Side-chain recognition between a nanobody and HmuV

The target is HmuV, the putative ATP-binding protein of a hemin ABC transport system from Gammaproteobacteria. Its site combines helices with an aromatic loop, placing nonpolar surfaces beside acidic side chains.

Target sequence: MLELDNVSIKKGTKKILDHVTMAVSAGQVVVIIGPNGAGKSSALKAMTGDYKPDFGRVSLNNRPLKQFSFAELAQLRAVMSQSYEMNFPFSVHEVIEMGAFAFANQLSQYQHQAMFKEVTDLLDVSALLKRNFTHLSGGEQQRVQLARVLLQLFPALELVRERAAAAPYLLIDEPTASLDLFHQYQVMKVAKKMASKGAGVVVVLHDLSLAASFADVIYVMQQGRVVAQGAPAEVLQPDILQSVYQIRAHLHRPNHYFPHLQISTVV

Starting nanobody (VHH) sequence: QLQLVESGGGLVQAGGSLRLSCTASGSTDVMGWFRQGPGKEREFVASIGWSGRYPYYVDSVKGRFTISRDNAKNTLYLQMNSLKSEDTAVYYCAAFVWRGSKLDSHWGKGTRVTVSS

The two are predicted to dock like this:
């Protein structure tokens, strides 16, 4: 379990998280939603250890996160940020290859090649491998970064299967923001697939219909606090949508179609 | 903190060869060479991932420069052949290490390469 327990964080004079409690278990897809500035990415950064709590605690598998070395964390969680400071002309192949470093001493060449092929096929990036990463579109860059993150995750999932090792975690910040509709759903299907293999998955999303389609649990954030949590049907109710998003809306869940939000007005 | 120490710079005639080395104090994910010529901004030259198999080069050095690494020694190499006067620069070693969501960069102090015509 990766857990925030009553976490508060200040940046300067601003409290960006205010007594936040949330958790993800192995095999679970957790989605964090909320308006801009609600603290969604800050909650994710608390889970990664990029932000240290001023109050409360962060734990990974019942141990304080601060007790882990960077090498240990690299084997137990993979993180995709909303943005990266990558100003170097790395090849796409080289960017993806960085994911394998955490397990460099534990993989045969054949295992590595098989995993590399699988992640590049899953994210539809095989044709991009020789290209300069900085020349890609934002959507192509996001798929390549997710491929890197999956290449880090796959060895950890193999250890769960072979040796009953502790489950790894996948933490993804807005992976759909620059993607066309096809790739938005493909990325979320990949996230769901990682959970089915035993990973704990946390995704920050803006799209409520994607959250309803793929989440096991939704956390709704507003002004640095968790204001609702539960299954999509329990959370995406008209009163919560009005209080948090200032919309009058109904979540429609038709058979054989993805859910969608019917909005009657803004308030 | 990761430390990088470059060596192998010097004066060489056009058409000559030079080998740069860079030793890191610990393991790295990606290593690379950058250079800064007189009156120019720092530019990328070459990089290589930890596997050593997929080097990447700026177009102006392809076919002339070869990057390689020895992970047992934490050492990066740049073999520079067919040197031209435009290759005159301070060459910097760089190493990149993922720390969760951040790509940390580390830089050496540089080694000067002067190509005389």

All structures and binding effects described here are computed, not measured. Residues are numbered sequentially along each chain, without an antibody numbering scheme. Every substitution is in the binder, and each variant is compared with the parent sequence, meaning the best design up to that point.

1. R53→H + F96→I + W98→V. Binder R53 only grazes target Q113, whereas F96 rests on target F88 and F90, and W98 on target Y84, M86, M98 and R148. The variant ranks far worse. It has no reliable pose; shrinking two aromatic side chains probably removes important packing, although the three effects cannot be separated.

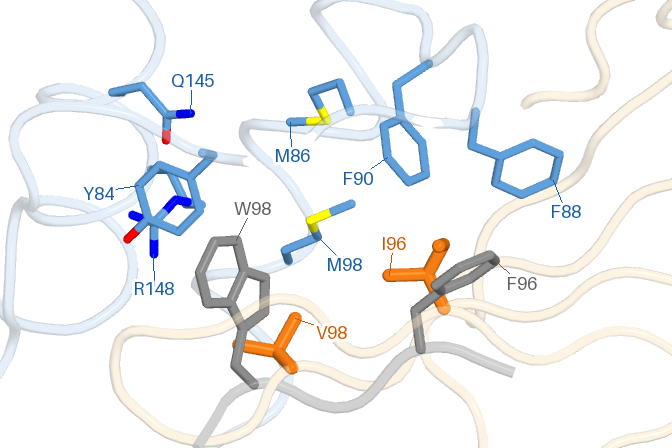
W98→V and F96→I are shown with old side chains in gray, new ones in orange, and target residues including Y84, F88, F90 and R148 in blue. In every panel, a dashed line is a polar contact in that particular model; the text counts only contacts that most of the models share.

2. S101→I. The serine hydrogen-bonds to target D50 and lies against target V79. Predicted affinity is lower, and the binding geometry is uncertain. Isoleucine has no hydroxyl, so the loss of the bond to D50 may go uncompensated in this sequence.

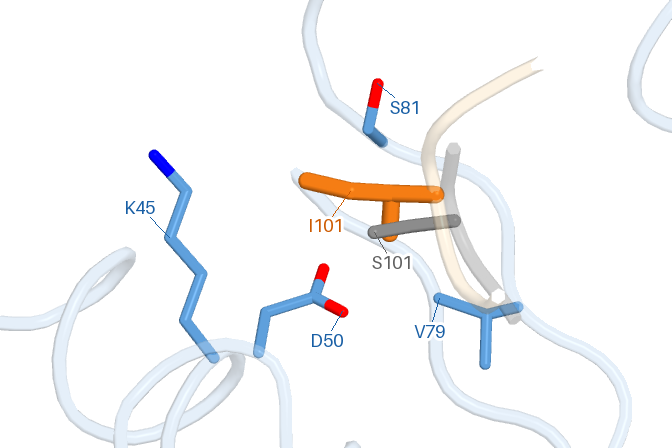
S101→I is shown with target K45, D50, V79 and S81.

3. T28→W + W50→V + S101→Y. Binder T28 brushes target F101; W50 hydrogen-bonds to the target E97 backbone and covers target A100, F101 and A104; S101 meets target D50 and V79. The ranking is essentially unchanged, and the parent sequence is retained. In a shifted pose, W28 and V50 make no lasting contact, while Y101 lies along target L44, K45, T48, V79 and S81 and hydrogen-bonds to target D50 and D173. Gains there may offset the lost W50 packing.

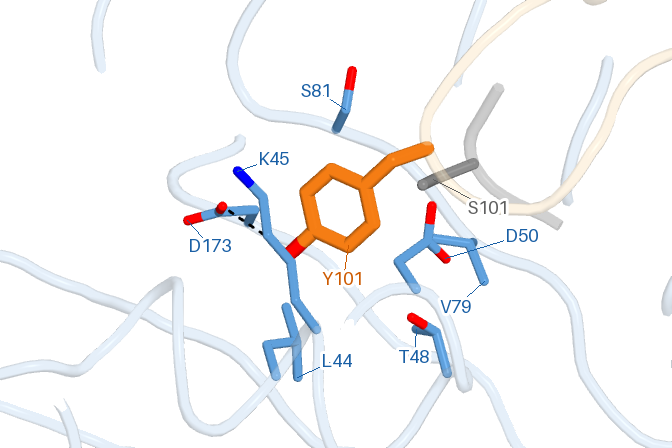
S101→Y is shown among target K45, T48, D50, V79 and D173.

4. G100→W. The glycine makes only glancing contact with target R77. This variant ranks worse. No dependable pose explains why, but the indole may be too bulky here, or may restrict a loop shape that glycine permits.

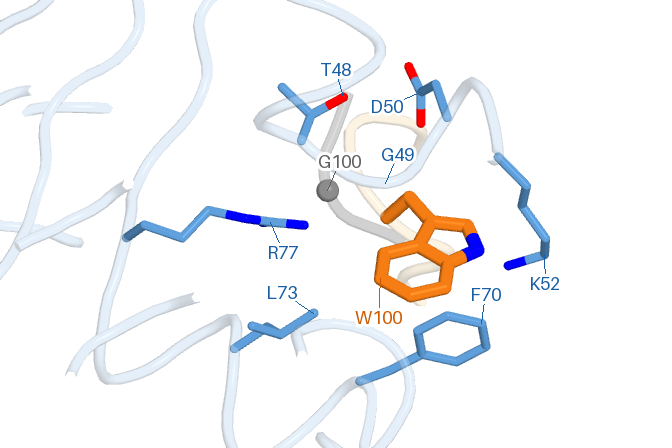
G100→W is shown near target D50, F70, L73 and R77.

5. V30→N + W50→S + F96→I. Binder V30 sits against target F90, E94 and M98, W50 against the target helix around F101, and F96 against target F88 and F90. Predicted affinity is far lower. The binder cannot be placed with confidence, plausibly because three nonpolar contacts are altered at once.

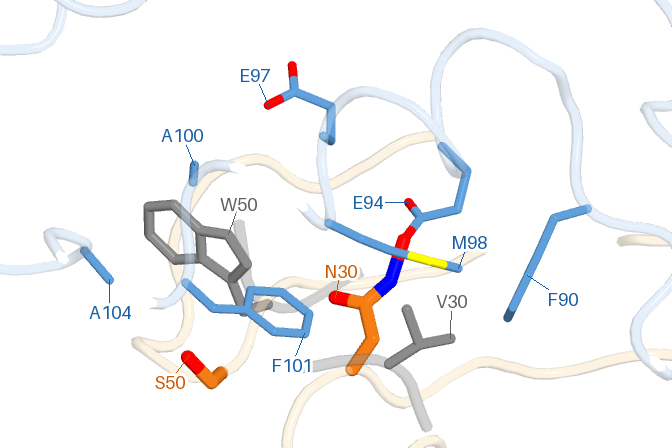
W50→S and V30→N are shown with target F90, E94, M98 and F101.

6. R53→S + Y54→R + L103→F. Binder R53 scarcely reaches target Q113, Y54 leans on target H93, and L103 touches target F90. The combination ranks far worse and yields no trustworthy pose. Losing the tyrosine ring or crowding position 103 could be responsible, but neither is tested alone.

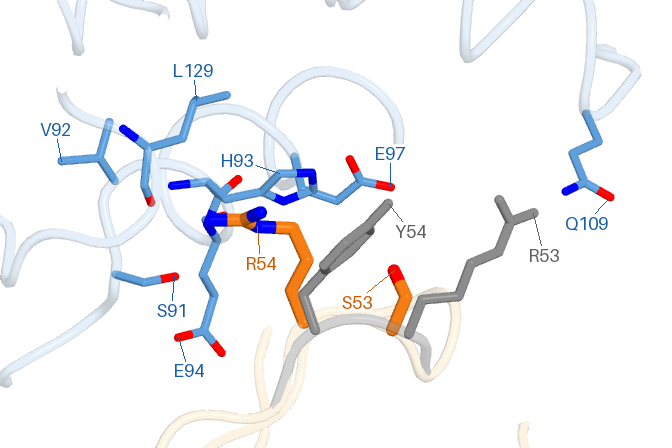
Y54→R and R53→S are shown near target S91, H93 and Q109, with the variant laid onto the pose of the parent sequence.

7. T28→W + R99→F + G100→A. Binder R99 lies against target F70, while T28 and G100 only skim target F101 and R77, respectively. The result is lower predicted affinity. With the new geometry unresolved, the contacts offer no explanation.

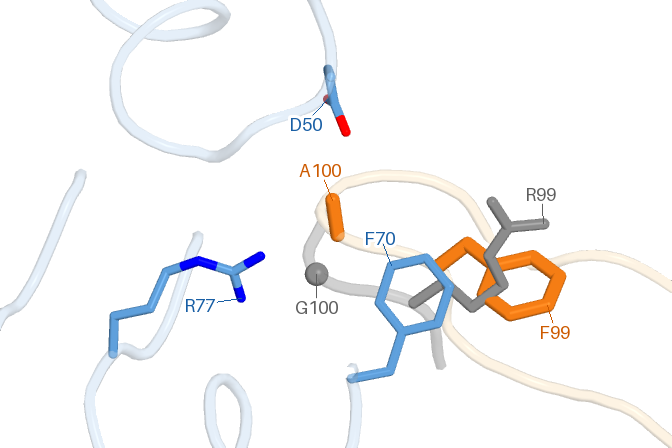
R99→F and G100→A are shown with target D50, F70 and R77.

8. Y56→T. The tyrosine rests on target P89 and S91 and hydrogen-bonds to target N132. The variant ranks better and becomes the parent sequence. T56 hydrogen-bonds to the target S91 backbone and to target E94. A hydroxyl held close to the binder backbone seems to suit these nearby partners better than one at the tip of a ring.

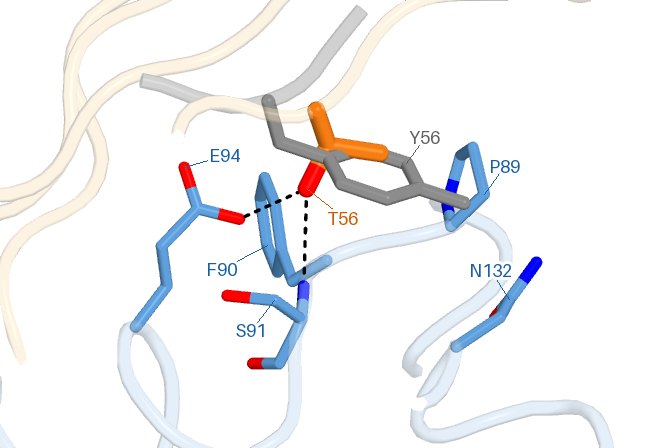
Y56→T is shown with target P89, S91, E94 and N132.

9. T56→V. The threonine supplies the hydrogen bonds to target S91 and E94. Predicted affinity is lower with valine, which hardly touches either residue; packing of binder S47 on target F90 and binder L103 on target M98 also disappears. Because valine has nearly the shape of threonine, the comparison points to the hydroxyl as the useful feature.

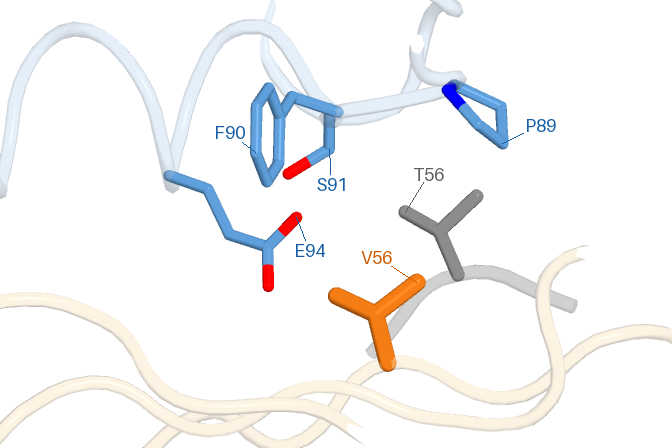
T56→V is shown with target P89, F90, S91 and E94.

10. F96→N. The phenylalanine spans target F88 and F90. This single substitution ranks far worse. N96 keeps only the F88 contact, and new hydrogen bonds from binder R53 and S105 to target Q109 and N87 come with losses elsewhere. A small amide is probably a poor replacement within a cluster of aromatic rings.

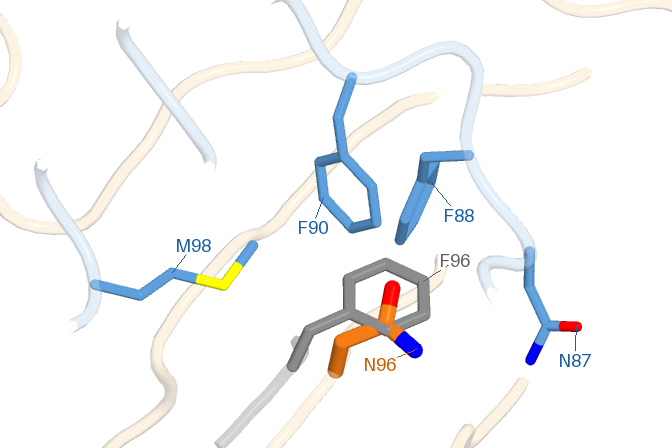
F96→N is shown with target N87, F88, F90 and M98.

11. D29→N + Y54→A + F96→T. In the parent sequence, D29 touches target M98 and F101; Y54 contacts target H93 and K130 and bonds through its backbone to target S91; F96 meets target F88 and F90. Predicted affinity is far lower, with no credible pose. Removing F96 is a likely contributor, given variant 10, though the other substitutions may add to the cost.

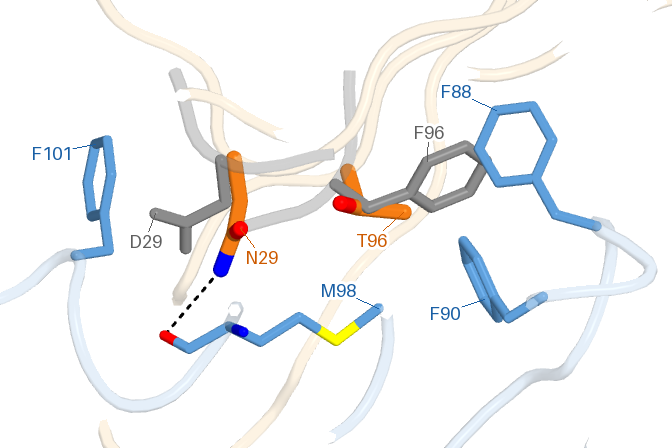
F96→T and D29→N are shown with target F88, F90, M98 and F101.

12. D29→V. The aspartate lies against target M98 and F101. The variant ranks far better and is carried forward as the parent sequence. V29 nestles against target E97, A100 and F101, probably sparing the cost of placing a carboxylate on a nonpolar patch beside a glutamate. Binder S27 gains a hydrogen bond to target N105, and binder V97 and W98 reach target F101 and E85, respectively. Binder W50 loses target A104, and S101 loses its bond to target D50.

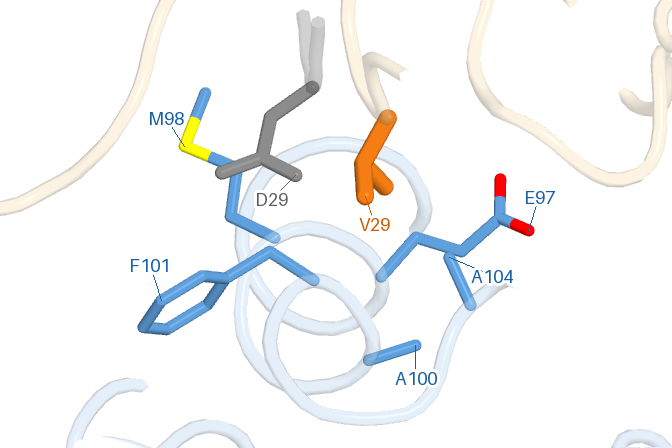
D29→V is shown with target E97, M98, A100 and F101.

13. R53→K + G100→S + S101→I. Binder R53 now grazes target H93, G100 skims target S81 and Y84, and the S101 backbone hydrogen-bonds to target S81 and E85. Predicted affinity is higher, and all three substitutions enter the parent sequence. K53 rests on target H93, S100 hydrogen-bonds to target D50, and I101 packs against target K45, D50 and S81. S101→I alone ranks worse in variant 2, so serine at 100 may supply the polar contact that isoleucine cannot. The background also differs, however, and no single substitution can be credited.

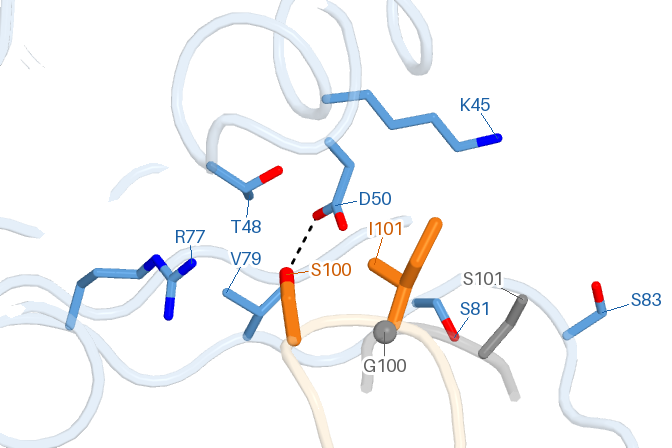
S101→I and G100→S are shown with target K45, D50, V79 and S81.

14. V30→Y. The valine fits among target F90, E94 and M98. With tyrosine, the design ranks far worse. Y30 keeps those neighbors and adds hydrogen bonds to the target backbone at E94 and V95, but binder S27 and S47 lose their bonds to target N105 and E94. The larger ring probably disturbs the surrounding fit by more than its new contacts repay.

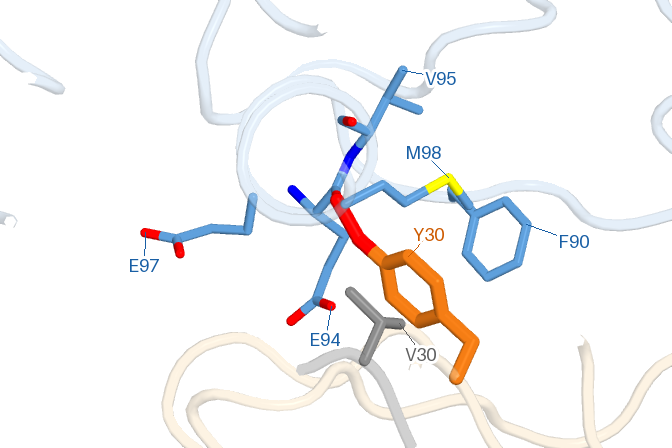
V30→Y is shown with target F90, E94, V95 and M98.

15. W98→E. The tryptophan packs against target Y84, M98 and R148. Predicted affinity is far lower. Binder E98 forms a salt bridge with target R148, but the indole packing is gone, as are the contacts of binder T56 and V97 with target P89 and F101. Charge pairing apparently cannot replace a broad nonpolar surface here.

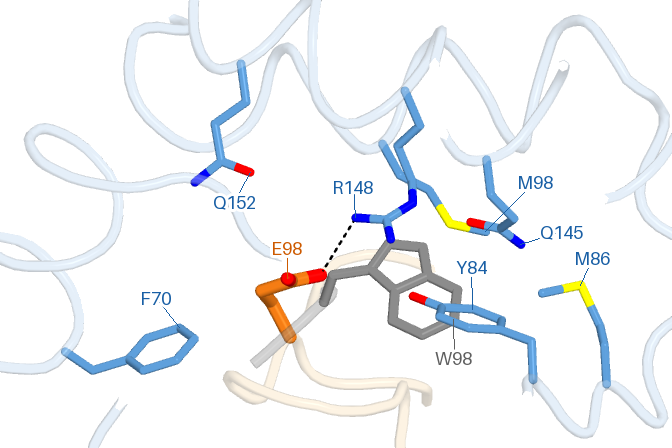
W98→E is shown with target Y84, M86, M98 and R148.

The best design overall is variant 13, which carries D29→V + R53→K + Y56→T + G100→S + S101→I. It ranks far better than the starting nanobody, and its interface is predicted with confidence.

Final sequence: QLQLVESGGGLVQAGGSLRLSCTASGSTVVMGWFRQGPGKEREFVASIGWSGKYPTYVDSVKGRFTISRDNAKNTLYLQMNSLKSEDTAVYYCAAFVWRSIKLDSHWGKGTRVTVSS

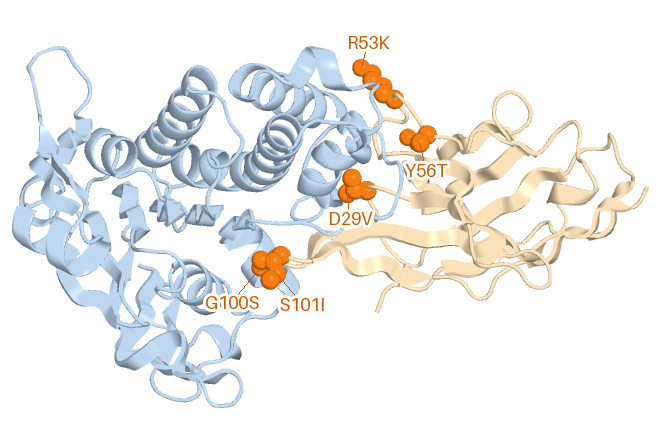
The whole final complex is shown with the target in pale blue, the binder in pale orange, and side chains that differ from the start as orange spheres.

For this target, the predictions favor aromatic anchors: binder F96 against target F88 and F90, and binder W98 against target Y84, M98 and R148. They favor compact nonpolar side chains at binder 29 and 30, facing the target helix from E94 to F101, and a short hydroxyl-bearing side chain at binder 56 for target S91 and E94. Binder K53, S100 and I101 are favored as a group, with the serine engaging target D50. Binder W50 and Y54 remain in the interface, though neither is tested alone. The predictions disfavor small or polar replacements for the anchors, a negative charge at binder 29, bulky rings at 30 or 100, and removal of the hydroxyl at 56. An added hydrogen bond or salt bridge is no assurance of higher predicted affinity when it disrupts the fit around it.